# Fitting a minibinder to a bacterial macro domain protein

The target is a bacterial macro domain-containing protein, and the sequence here may be just one domain of it. Its binding site brings a strand and loop near the start of the chain together with helices and loops near the end.

Target sequence: MFHIGRARVRILMGDVSEQDTDAIAIAANDRLWMSGTIANAVKQKAGEDVETLAMKQGPAPIGSVVVTDGGGLSAKFLMHVVIMGQDIKTSYDNIKEGVISLVRKSDELGLASISMPALGTDVAKFPAHEAAKSIIDGIIDSLLDAENIREIRIVLRNEGIYKTFVQEFERQFSR

Starting minibinder, 76 residues: GPDKILPVKLGGNNFRAHVRKDKIIVFLVNEKGDLTLVAGVYLDPDKTFTDQELIDKAKAEIKRVAGQVQKWIDLQ

The site offers the hydrophobic side chains I4, I140, L144 and F173, the acidic D137, D141, D145 and E147, and the basic R6, K96, R171 and R175. All structures and binding effects described here are predicted by a model, and none is a laboratory result.

Every substitution is made in the binder. Each mutant is compared with the current lead, the best design so far, which at first is the starting design.

## The binder's sheet and the hydrophobic patch

What does F27L do in the binder's third strand? It is predicted to be tolerated, and the current lead stays. Leucine rests against target F173 as phenylalanine does, so this contact does not seem to require an aromatic ring.

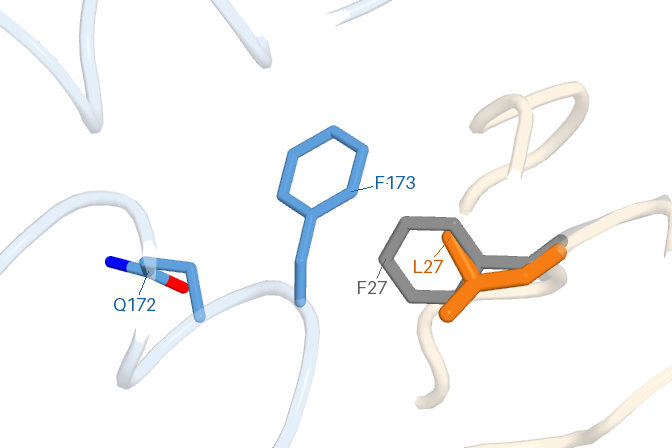
F27L beside target Q172 and F173, with the old side chain in gray, the new one in orange and target residues in blue. Here and below, any dashes link polar atoms that lie close in one sampled model; the description keeps to bonds found in a majority of the models.

How does H18T+L37Q, in the second and fourth strands, fare? The mutant is less likely to bind, by the model, and is set aside. In the current lead, binder H18 touches target S174. Binder L37 forms backbone hydrogen bonds with target H3 and G5 while nestling among I4, I140, L144 and F173.

The mutant cannot be placed reliably, so its contacts are unknown. A polar glutamine in that hydrophobic patch is a plausible cause, although the effects of the two substitutions cannot be separated.

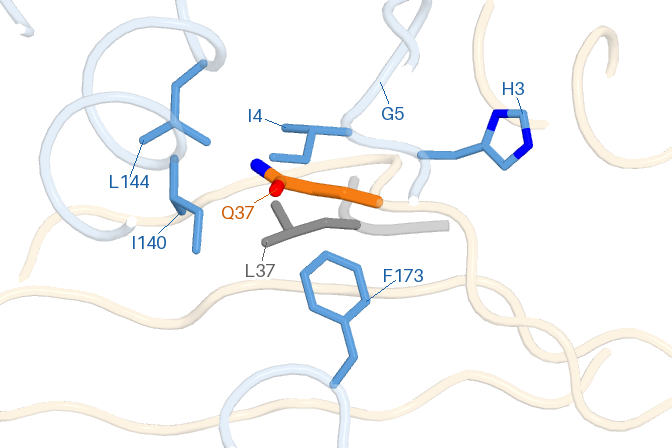
L37Q with target H3, I4, G5, I140, L144 and F173.

And F27Y, which adds a hydroxyl to the ring? It ranks lower and is dropped. The model gives no dependable placement, so we cannot tell what becomes of the contact with target F173. Since leucine is tolerated, the position probably prefers a wholly nonpolar side chain, or lacks room for the extra length.

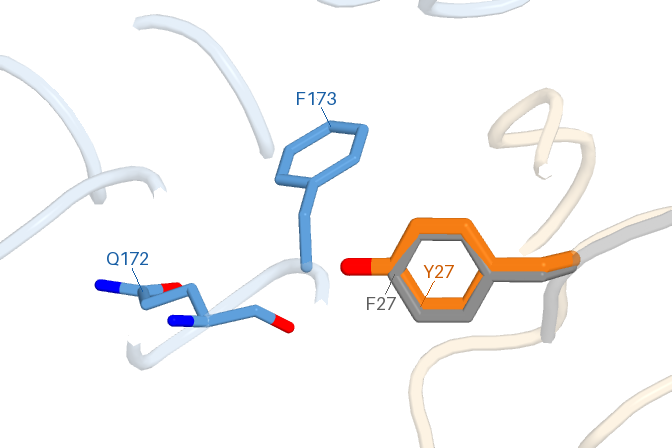
F27Y laid onto the earlier design's pose, with target Q172 and F173.

What follows from A39D+L75Y, in the fourth strand and the helix? The pair is predicted to be damaging, leaving the current lead in place. Beforehand, binder A39 only grazes target L144, and binder L75 grazes R6. Afterward, the binding geometry is uncertain. Placing a charge beside a leucine may be costly, but the larger tyrosine could also be responsible.

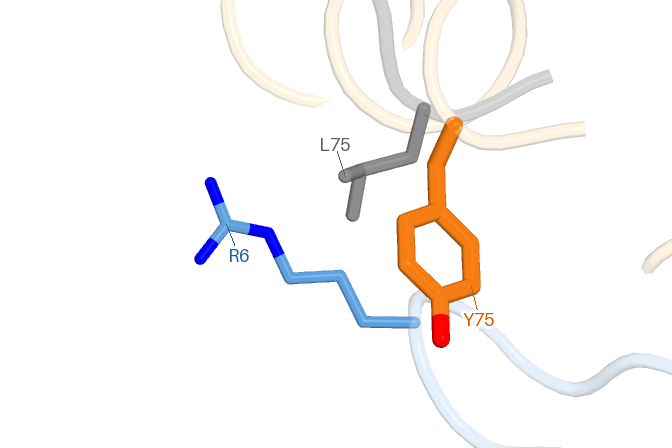
L75Y beside target R6.

## The helix and second strand at the charged rim

What happens with W72V in the binder's helix? This mutant scores far above the starting design and becomes the current lead. Tryptophan lies against target G5, R6 and L144, whereas valine keeps only the G5 contact.

Elsewhere, binder Y42 gains a hydrogen bond to target K96 and packing against D141, and binder K71 settles against target R6. Binder K23 loses both its unfavorable closeness to target K96 and its salt bridge with D141. A smaller side chain may let the whole binder seat better, even though that residue touches less.

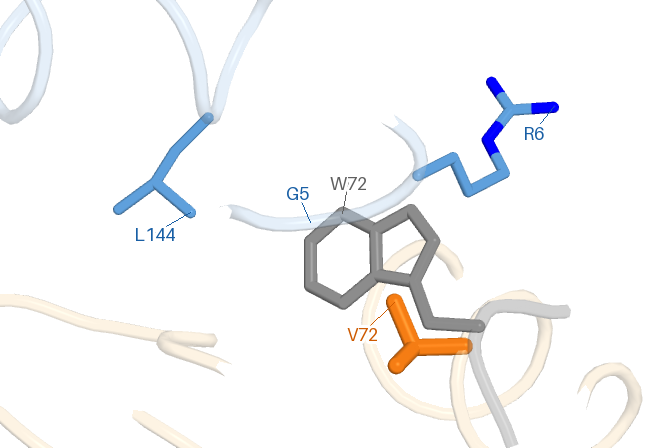
W72V with target G5, R6 and L144.

How about R20F, in the second strand? It is predicted to bind more tightly and is carried forward. The arginine hydrogen-bonds to the backbone of target R171, but also brings two positive charges together. Phenylalanine instead leans on target Q172, as binder I25 now does too. Relief from repulsion, with the added packing, seems to outweigh the lost hydrogen bond.

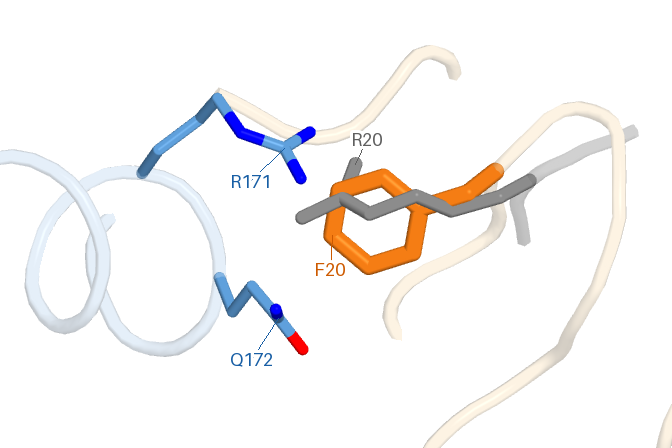
R20F beside target R171 and Q172.

Where does Q68E, in the helix, rank? It scores below the current lead and is not kept. Glutamine here only skims target R6, L144 and D145. Glutamate forms a salt bridge with R6 but also approaches the negative E147, and binder Y42 loses its packing against target D141. The acidic surroundings may cost more than the salt bridge returns.

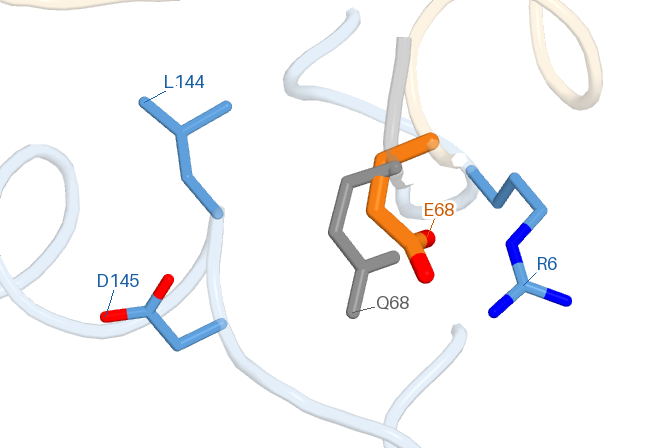
Q68E with target R6, L144 and D145.

What should we expect from R16E+G40V, in the second and fourth strands? The combination is predicted to be advantageous, and both substitutions join the current lead. Reversing the charge at position 16 turns a likely repulsion from target R175 into a salt bridge. At position 40, glycine scarcely reaches target L144, while valine fits against I140.

Binder H18 also shifts from target Q172 and F173 to R175, binder F20 gains contact with R171, and the backbone of binder G33 hydrogen-bonds to R175. Both substitutions make chemical sense, but neither can be credited alone.

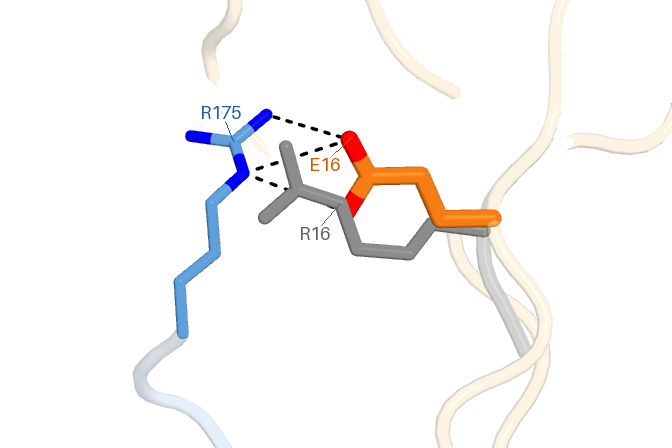
R16E beside target R175.

## The helix facing G5, R6 and E147

What does the model make of V72Q? This mutant is predicted to bind far more weakly, so valine stays. Valine sits against target G5, whereas glutamine only brushes G5 and R6. Target E147 also loses its hydrogen bond from binder Q68 and its salt bridge with binder K71. A longer, polar side chain appears to unsettle this stretch of the helix.

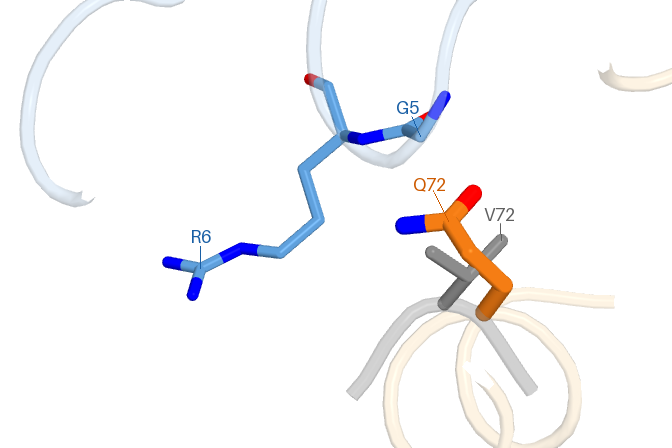
V72Q with target G5 and R6.

One helical turn along, what is the effect of L75E? It ranks about level with the current lead, which is retained. Glutamate preserves leucine's packing against target R6 and adds a salt bridge to it. The ion pair may only repay the cost of drawing its charges away from water.

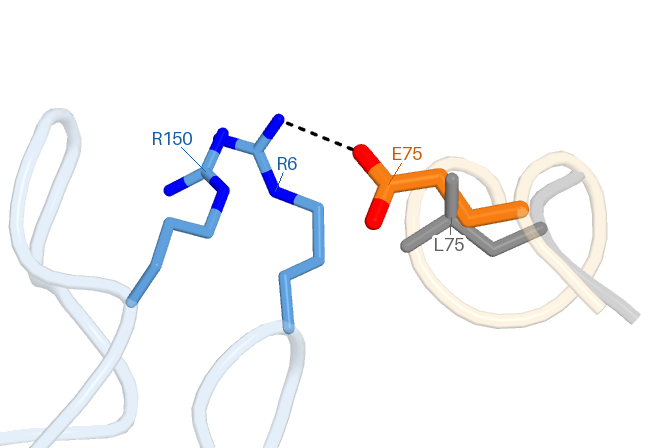
L75E with target R6 and R150.

How does the charge reversal K71D turn out? It is predicted to be tolerated, but is not adopted. Lysine lies against the like-charged target R6 while forming a salt bridge with E147. Aspartate has little contact with R6 and no such bridge, and the hydrogen bond from binder Q68 moves from target E147 to D145. The gains and losses may roughly cancel.

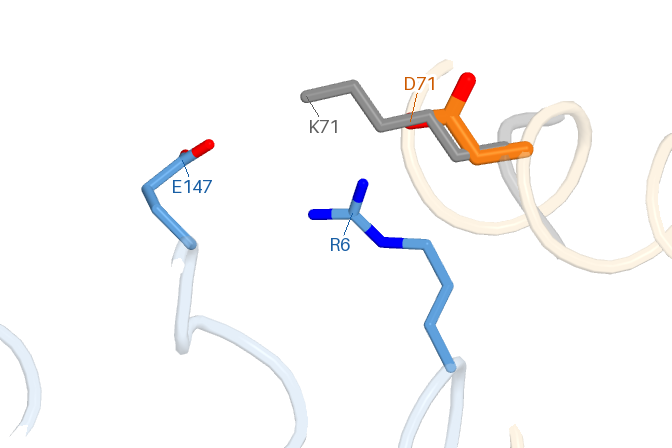
K71D with target R6 and E147.

What about an aromatic ring in the helix, with V72Y? The mutant ranks far lower, and the current lead stands. Tyrosine keeps valine's contact with target G5, reaches R6 and hydrogen-bonds to the backbone of L144. Yet binder Q68 and K71 lose their links to target E147, and K71 no longer rests against R6. With tryptophan, glutamine and tyrosine all well below valine, this spot seems to suit a compact nonpolar residue.

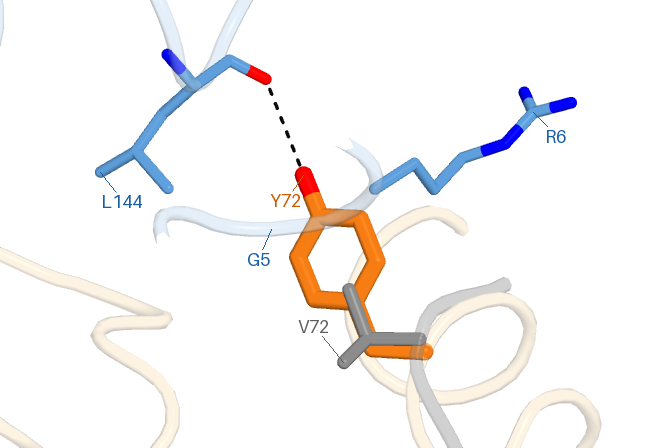
V72Y with target G5, R6 and L144.

## The amino terminus, helix face and sheet

What comes of G1M, at the binder's amino terminus? The mutant is about as likely to bind, by the model, and glycine stays. Both residues make only glancing contact with target R171 and S174, and methionine also brushes R175. Contacts of binder F20 with target R171 and of binder V40 with I140 disappear, and it is unclear why this costs nothing.

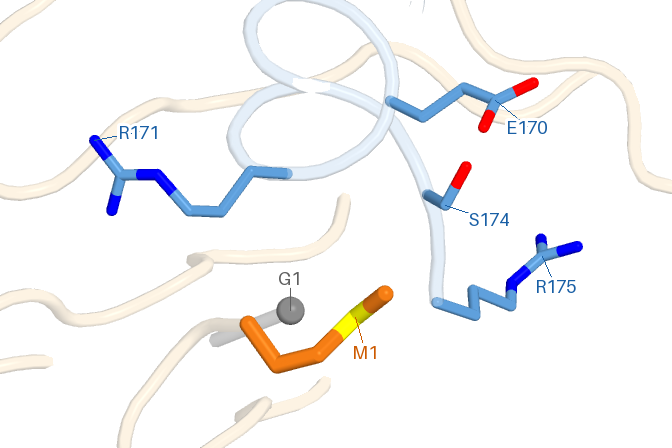
G1M with target E170, R171, S174 and R175.

How do the helix substitutions Q68N+L75E behave together? They score much the same as the current lead and are not taken up. The shorter asparagine loses glutamine's hydrogen bond to target E147 and only skims L144 and D145, while glutamate again adds a salt bridge with target R6. Because L75E alone changes little, that hydrogen bond appears dispensable here.

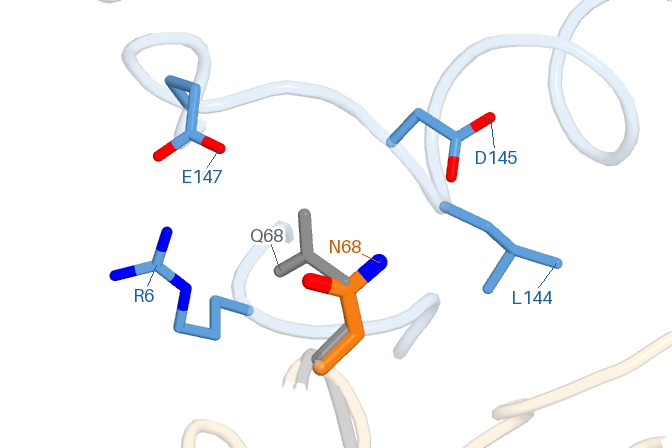
Q68N with target R6, L144, D145 and E147.

Where does I25T+L35T, in the third and fourth strands, land? It ranks alongside the current lead without replacing it. Binder I25 lies against target Q172, and binder L35 against R175. The threonines touch those partners only lightly, with T35 also grazing target H3. These contacts with polar residues seem not to depend on large hydrophobic side chains.

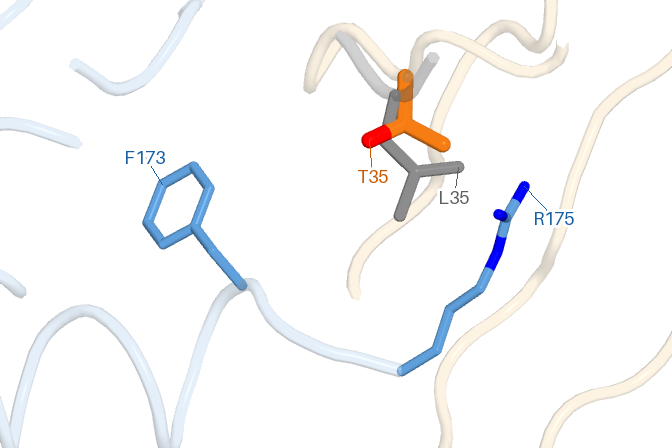
L35T with target F173 and R175.

## The whole interface

The best design overall is R16E+R20F+G40V+W72V. It ranks far higher than the starting design, and its interface is modelled with confidence.

Its sequence: GPDKILPVKLGGNNFEAHVFKDKIIVFLVNEKGDLTLVAVVYLDPDKTFTDQELIDKAKAEIKRVAGQVQKVIDLQ

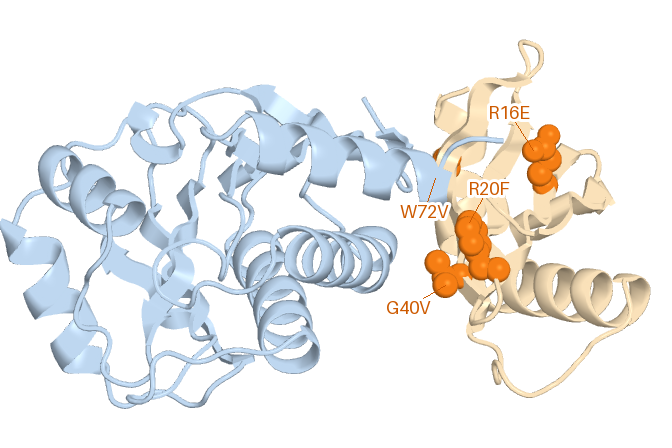
The whole final complex, with the target in pale blue, the binder in pale orange and side chains that differ from the start as orange spheres.

What, then, does this target want from a binder? The predictions favor a strand that pairs with the backbone of target H3 and G5, with nonpolar side chains at binder positions 27, 37 and 40 facing the hydrophobic patch. Phenylalanine or leucine serves at 27. The strongest preference is for compact valine at 72, against target G5. Near target R171 and R175, the favored design replaces its own arginines with phenylalanine at 20 and glutamate at 16, the latter assessed only together with V40.

The predictions argue against bulky or long polar residues at 72, tyrosine at 27 and glutamate at 68, as well as the pairs H18T+L37Q and A39D+L75Y. They leave latitude at binder positions 1, 25, 35 and 71, and accept glutamate at 75. An added salt bridge or hydrogen bond does not by itself raise predicted affinity, so each should be weighed against nearby charges and the contacts it displaces.